# A nanobody meets an IclR-ED domain

The starting design is a nanobody that rests all three of its binding loops, the CDRs, on a bacterial IclR-ED domain-containing protein from Pseudomonadota.

Target: MDAVEIAAQHMKALSQRHAVSGGVAIWTDRGPTLVRWYRSAYFSVNPLALGDTLPIDNTACGLVFQAFLPKATVDAARKVQPAHFRGSPPAKSLLDQVRNERWSEMTSHLLSNVTGQAAPVFDAQREIVCVMTTVADLGQLRSEDERRALFHEASLVNQATGGRIVDGEGGDAID

Starting nanobody: QVQLVESGGGLVQPGRSLRLSCAASGYDISYSSMAWYRQAPGKQRELVASILSGGISKYADSVKGRFTISRDNGKNTVYLQMNSLKPEDTAVYYCNVGVRNYWGQGTQVTVSS

Here is the predicted structure of the unmutated complex.
């Protein structure tokens, strides 16, 4: 089972358990593109649909891709995105933080006051394959467990793909 | 290294106010949710307030209308303004950031006459 399908199974289960919509994005020459999308039973309005291209800037998903893809790759896609998607490039320190955390959270004013979360999925060669991402209305998250649910699911997916980075004496992995 | 340092606790009389601060280093709080928890003697730790990166706040029912969480991203600091303190608010208050569960050491708040 490939990494996208493993991530999709986890995102489907997550969106069924919590008040979030979520799915899986891959990188294309136009930026992050939703290839799996599951609506939450508890979410009243969701502007995102399967096949949508997400903004590289000012989204949690875009920030994760920026942290783990070459800058030239990101910049090339940024140039072809609509101008209204464009925001300020993230600081190097924020990118380093996302790399260390392997997680991002961002409230997007571009997507009607939704909060987004994202986490990378790596293959066994530690190359990013896709991003697991969620959106929820501001104020719909009911507990800290719900707020951290994506991070836990992403950890399980990366364990299953062999992409989990673990602190070890051999120095092969982080996390 | 991520460090969170709480301050502002103390001994106060019922009805008074305190302002707690949590200064973060090694971590940019601008793109994370932050939370205050508390643990009273003999009780489990409980969420008091949280604030999303976009500034939306959530509160435990027991503190709504009395406590206010806020942040100053320029100072990399989160605050808890505690008004109309009651003896039931007596606890160690902890700051929490990030999905990886970084915690401060806590600051004692004691409300007694």
């Amino acid at each position: 089972m490939d990494a996208v399908e493993i991530a999709a199974q986890h995102m489907k289960a997550l969106s069924q358990r919590h008040a979030v919509s979520g799915g899986v994005a891959i990188w294309t020459d136009r930026g992050p593109t939703l290839v799996r999308w599951y609506r939450s039973a508890y979410f009243s309005v969701n502007p995102l649909a399967l096949g949508d291209t997400l903004p590289i800037d000012n989204t949690a998903c875009g920030l994760v891709f920026q942290a783990f893809l070459p800058k030239a790759t990101v910049d090339a896609a940024r140039k072809v995105q609509p101008a209204h998607f464009r925001g300020s490039p993230p600081a190097k320190s924020l990118l380093d933080q996302v790399r260390n955390e392997r997680w991002s959270e961002m409230t997007s004013h571009l997507l009607s006051n939704v909060t987004g979360q994202a986490a990378p999925v790596f293959d066994a060669q530690r190359e990013i394959v896709c991003v697991m991402t969620t959106v929820a209305d501001l104020g719909q998250l009911r507990s800290e467990d719900e707020r951290r649910a994506l991070f836990h699911e992403a950890s399980l997916v990366n364990q299953a793909t062999g992409g989990r980075i673990v602190d070890g004496e051999g120095g092969d992995a982080i996390d | 290294q991520v460090q969170l340092v709480e301050s502002g606790g103390g001994l106060v009389q019922p009805g008074r106010s305190l302002r707690l601060s949590c200064a973060a280093s090694g971590y940019d709080i601008s793109y994370s949710s932050m939370a205050w928890y508390r643990q009273a003697p003999g009780k489990q730790r409980e969420l008091v307030a949280s604030i999303l990166s976009g500034g939306i706040s959530k509160y435990a029912d027991s503190v709504k209308g009395r406590f206010t969480i806020s942040r100053d991203n320029g100072k990399n600091t989160v605050y808890l303004q505690m008004n109309s303190l009651k003896p039931e608010d007596t606890a160690v208050y902890y700051c929490n950031v990030g999905v990886r569960n970084y915690w401060g050491q806590g600051t004692q708040v004691t409300v007694s006459s």

CDR1 lies against the target's L94, Q97 and E101 and hydrogen-bonds to E105 on a neighboring strand. CDR2 meets the target's T107 and L138, while CDR3 reaches E101, W103, R148 and F151. Residues are numbered sequentially along each chain, with no antibody numbering scheme.

Every structure and binding effect here is predicted by computation, not measured. Each trial mutates the parent sequence, meaning the best nanobody so far, and is compared with it.

## Contacts across the three loops

The first trial is R100A. This CDR3 arginine lies against the target's E101 and F151 and hydrogen-bonds to the E101 backbone, close to the like-charged R102. The mutant scores far below the parent sequence. The model cannot place it reliably, which suggests that the long side chain helps seat the loop.

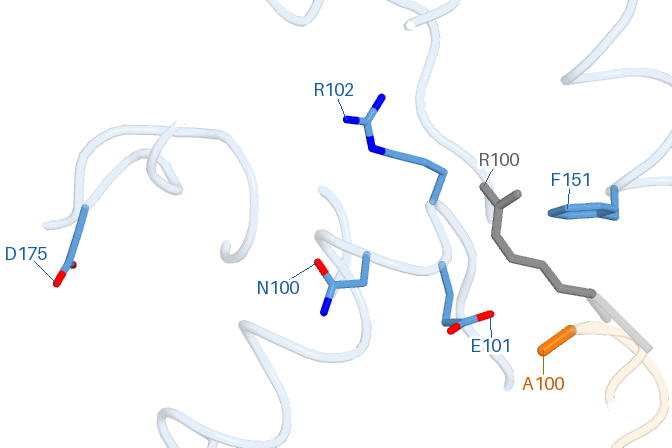
R100A near the target's E101, R102 and F151, with the old side chain gray, the new one orange and target residues blue. These views use one predicted model apiece and draw its polar contacts as dashes; some don't hold up in repeat predictions, and the text doesn't count them.

G54S alters a CDR2 glycine whose backbone hydrogen-bonds to the target's T107. The calculation rates the two about equally, so glycine stays. Serine rests against T107, apparently trading one modest contact for another.

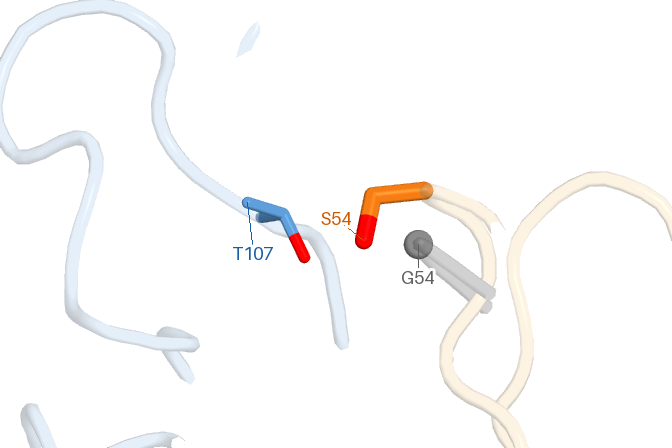
G54S beside the target's T107.

In CDR1, Y27T replaces a tyrosine lying across the target's Q97 and E101. It underperforms badly in silico, and no dependable pose emerges. Threonine is probably too small to cover that surface.

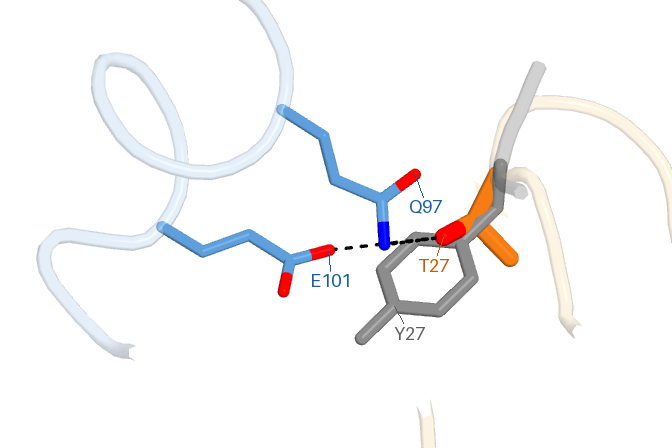
Y27T with the target's Q97 and E101.

S53E changes a CDR2 serine that only grazes the target's E105, M106 and T107. The calculation favors it, and E53 joins the parent sequence. Glutamate lies against M106 and hydrogen-bonds to the T107 backbone, so its extra reach seems to engage the strand more fully.

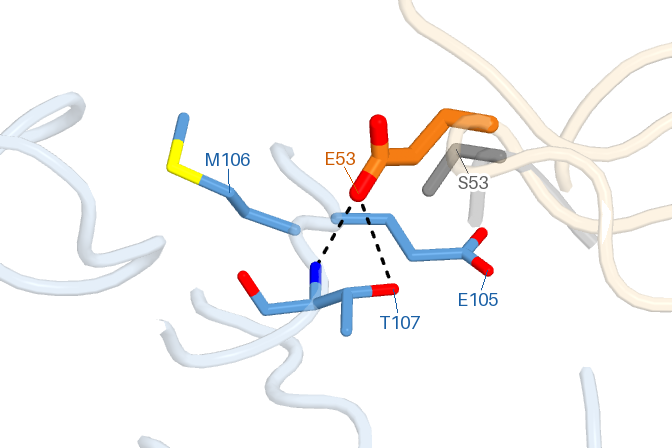
S53E alongside the target's E105, M106 and T107.

## CDR3 and the surface around target E101 and F151

The nanobody's Y102 hydrogen-bonds to the target's E101, and the next trial is Y102W. By the model, this variant is far less likely to bind. Tryptophan hardly reaches E101 and the bond disappears, suggesting that the placement of tyrosine's hydroxyl matters more than ring size.

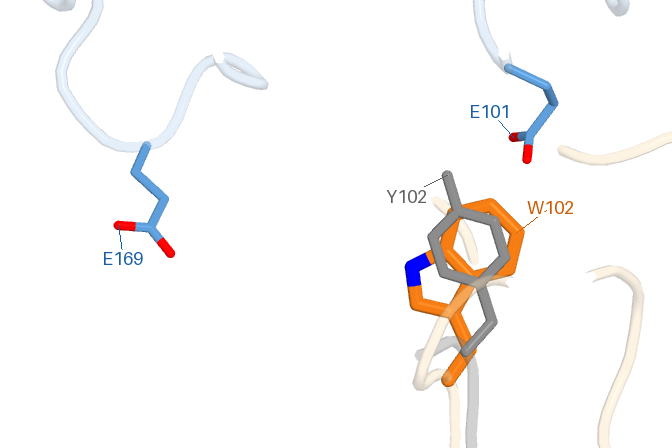
Y102W near the target's E101 and E169.

V99S swaps out a valine nestled against the target's W103, R148 and F151, with a backbone hydrogen bond to R148. It scores below the parent sequence. Serine keeps W103 and bonds to the R147 backbone, but gives up R148 and F151. Although other nanobody residues gain contacts, a polar group seems poorly suited to these aromatic neighbors.

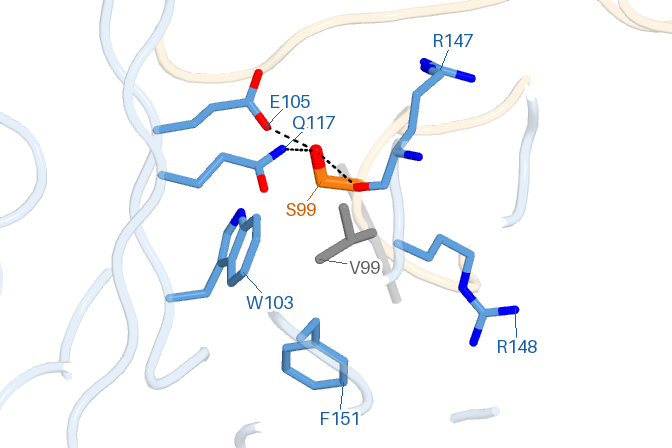
V99S among the target's W103, R147, R148 and F151.

R100Q revisits the arginine, which in the current parent sequence also forms salt bridges with the target's E101 and D167 and a backbone hydrogen bond to R148. The calculation disfavors the mutation. Glutamine merely brushes the target's N100, E101 and F151, and the framework residues Y37 and R45 lose their hold on E144 and R147. Arginine's charge and length may both count.

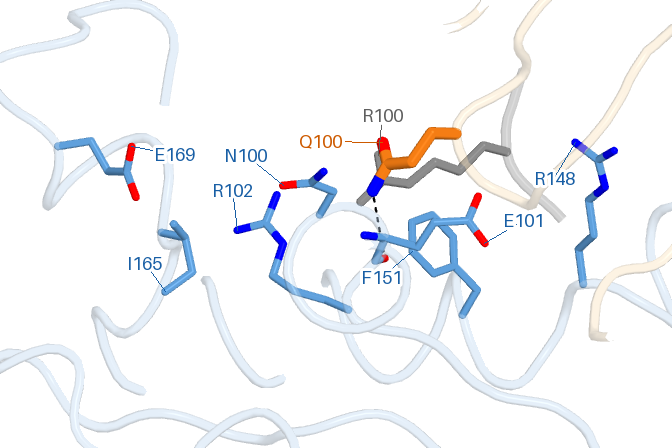
R100Q with the target's N100, E101, R148 and F151.

## The CDR2 edge by target L141

Y59I replaces a tyrosine in faint contact with the target's L141. The predicted outcome is about unchanged. Isoleucine finds no lasting partner, and the nanobody's L47 and K58 slip away from L141 and G139, at little apparent cost.

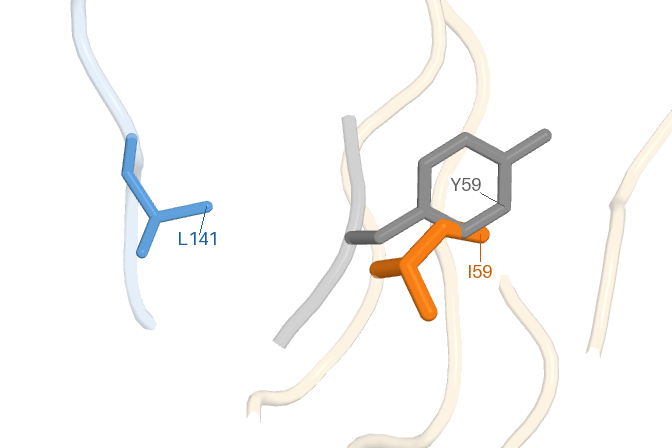
Y59I beside the target's L141.

Y59W puts a larger ring in place of that same lightly touching tyrosine. It scores level with the parent sequence, so Y59 remains. Tryptophan also just skims the target's L141, suggesting that this position is too peripheral for size to matter much.

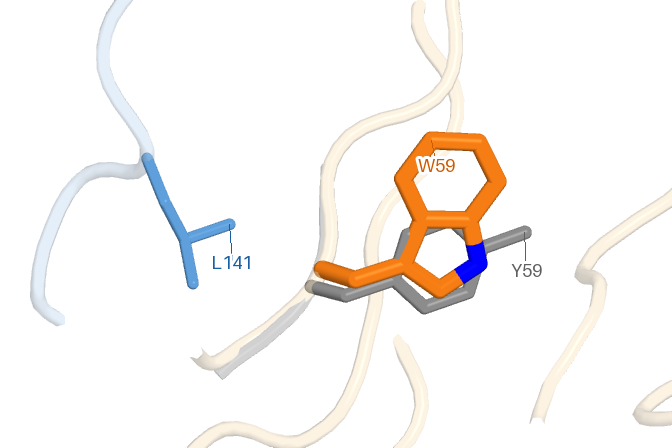
Y59W beside the target's L141.

## CDR2 and CDR3 together

L52T/G54S/V99P changes a leucine resting on the target's L138, the glycine lightly touching T107, and the valine against W103, R148 and F151. The combination outperforms the parent sequence in silico, and all three mutations carry forward. T52 makes only slight contact with T107 and L138, while S54 hydrogen-bonds to T107. P99 keeps both aromatic partners and the backbone bond to R148. Proline may stiffen CDR3 usefully, but no single mutation can be credited, and G54S alone was neutral earlier.

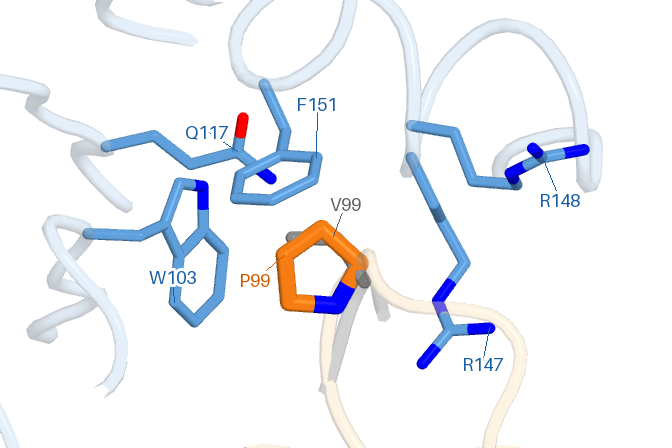
V99P with the target's W103, R148 and F151.

Next comes Y59F/P99L/N101H. Of these nanobody residues, Y59 grazes the target's L141, P99 sits against W103 and F151, and N101 skirts E144, R148 and D175. The result falls far below the parent sequence, with no trustworthy modelled pose. Since position 59 tolerated other substitutions, the CDR3 mutations are the likelier cause, though their effects cannot be separated.

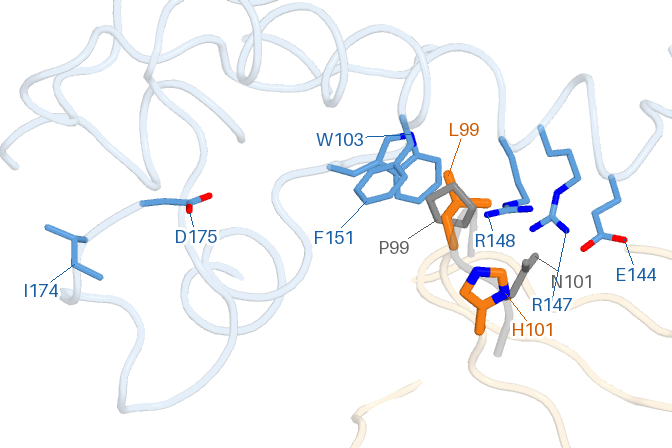
P99L and N101H near the target's W103, E144, R148 and F151.

## CDR1 and its neighbors

D28I/E53T/N101G spans all three loops. The nanobody's D28 hydrogen-bonds through its backbone to the target's Q97, E53 engages M106 and T107, and N101 lightly touches E144, R148 and D175. The set is disfavored by the calculation. I28 adds contact with S93 and Q97, T53 keeps the T107 bonds but shifts from M106 to E105, and G101 only brushes R148. The nanobody's Y31, S33 and S54 also lose hydrogen bonds, so the cause is hard to locate.

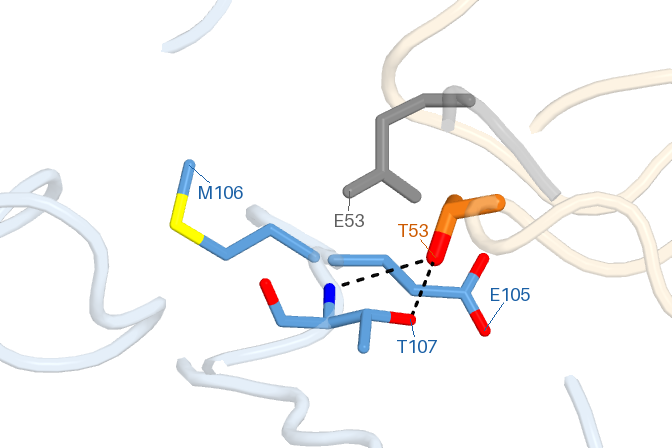
E53T with the target's E105, M106 and T107.

D28I is then tried alone, replacing the aspartate whose backbone bonds to the target's Q97. The model finds it more likely to bind, and it enters the parent sequence. That bond persists, and the nanobody's Y31 settles against S93 and Q97, although P99 loses its backbone bond to R148. The benefit may be indirect, through how CDR1 sits. It also points to E53T, N101G or both as the previous trial's liability.

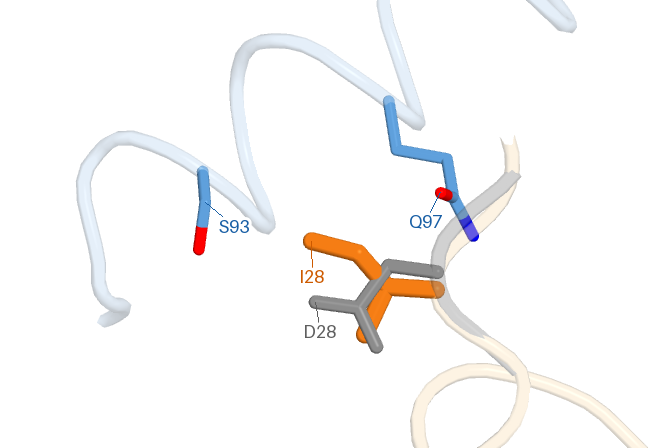
D28I near the target's S93 and Q97.

A35F enlarges a CDR1 alanine that scarcely reaches the target's R147. It scores above the parent sequence and is kept. The ring lies against R147, a good chemical match because aromatic faces attract arginine's flat, positive tip. This apparently outweighs losing the hydrogen bond from the nanobody's S33 to R147.

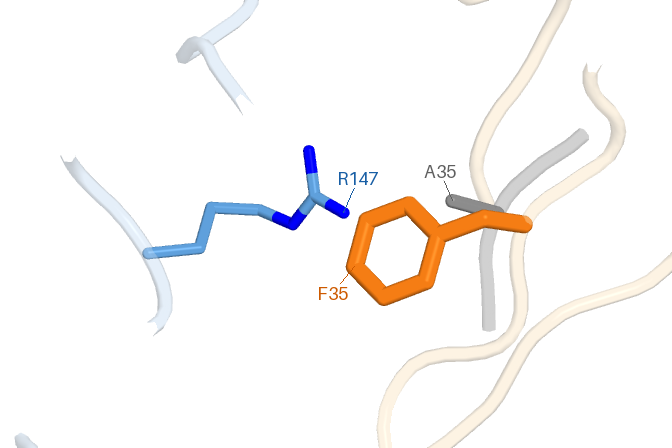
A35F beside the target's R147.

Y27H/Y31K/S54I replaces the tyrosine on the target's Q97 and E101, the tyrosine that contacts L94 and hydrogen-bonds to S93, and the serine bonded to T107. It underperforms by a wide margin in silico. H27 retains only Q97, K31 retains only L94, and I54 touches T107 without a hydrogen bond. The nanobody's S33 also loses its backbone bond to E105. Any of these losses could contribute.

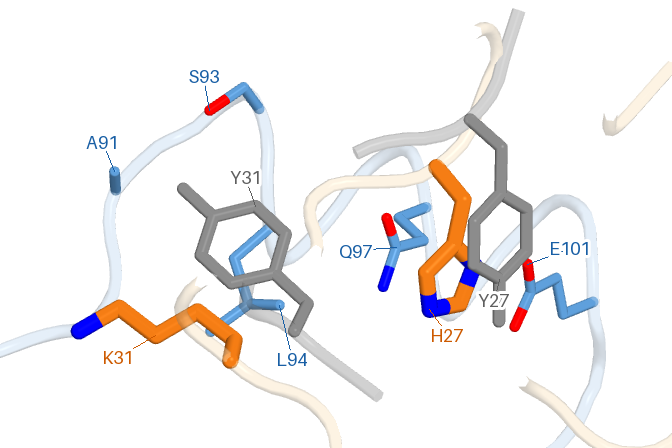
Y27H and Y31K with the target's S93, L94, Q97 and E101.

Y31V changes only the tyrosine on the target's S93 and L94. The calculation strongly disfavors it. Valine still touches L94 but loses S93, and new contacts from the nanobody's I28 and T52 do not compensate. The site appears to need tyrosine's broad ring, its hydroxyl or both.

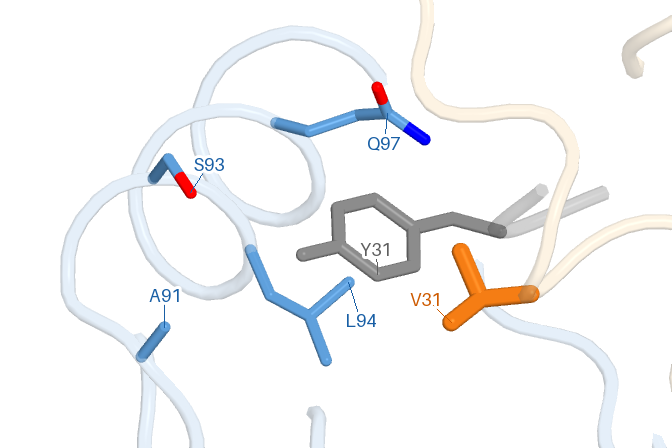
Y31V with the target's S93, L94 and Q97.

## CDR3 at target W103

P99N replaces the proline against the target's W103 and F151, whose backbone bond to R148 is present again in this parent sequence. The mutant is less likely to bind, by the model. Asparagine keeps only W103, while the nanobody's G98 gains a backbone bond to R147 and K58 reaches L141. As with serine, a polar residue here loses F151, which may explain the decline.

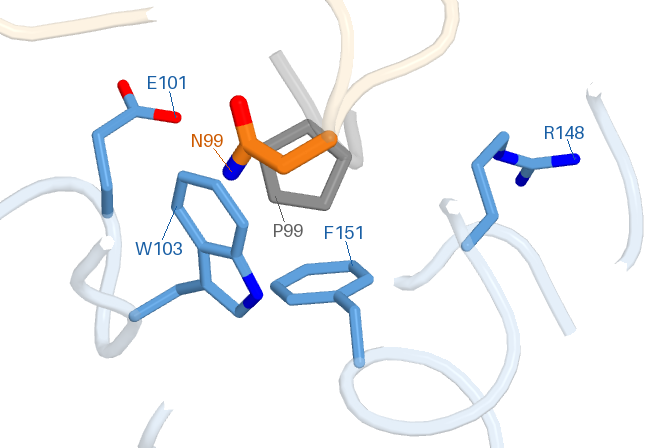
P99N near the target's W103, R148 and F151.

## What the target wants

The best design carries D28I/A35F/L52T/S53E/G54S/V99P. It scores far above the starting nanobody, and its predicted interface is confident.

Final nanobody: QVQLVESGGGLVQPGRSLRLSCAASGYIISYSSMFWYRQAPGKQRELVASITESGISKYADSVKGRFTISRDNGKNTVYLQMNSLKPEDTAVYYCNVGPRNYWGQGTQVTVSS

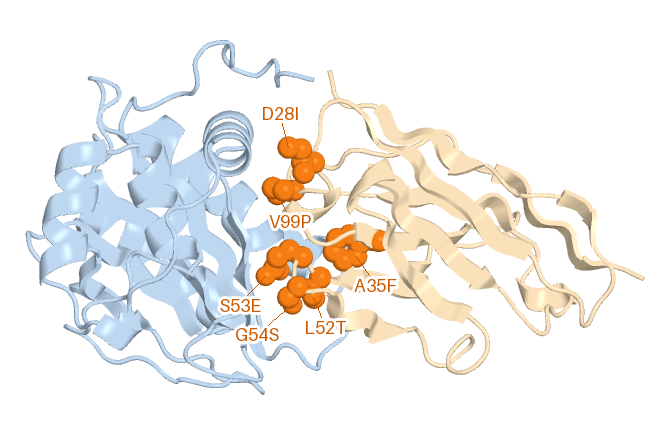
The whole final complex, with the target pale blue, the nanobody pale orange and side chains that differ from the start as orange spheres.

In CDR1, the predictions favor tyrosines at 27 and 31 to cover the target's helical surface from S93 to E101. They prefer isoleucine to aspartate at 28, and phenylalanine at 35 against the target's R147. The nanobody's S32 and S33 hydrogen-bond to the target's E105, though neither was varied.

In CDR2, they favor glutamate at 53 to reach the target's M106 and T107, despite the nearby negative charge of E105. Position 59 shows little preference.

In CDR3, they favor a compact nonpolar residue at 99, valine or proline, against the target's W103 and F151. Arginine at 100 and tyrosine at 102 suit the target's E101, offering a salt bridge and a hydrogen bond.

The changes to avoid, by these calculations, are shrinking the CDR1 tyrosines, putting a small polar residue at 99, replacing the nanobody's R100 with a shorter neutral residue, and exchanging its Y102 for tryptophan.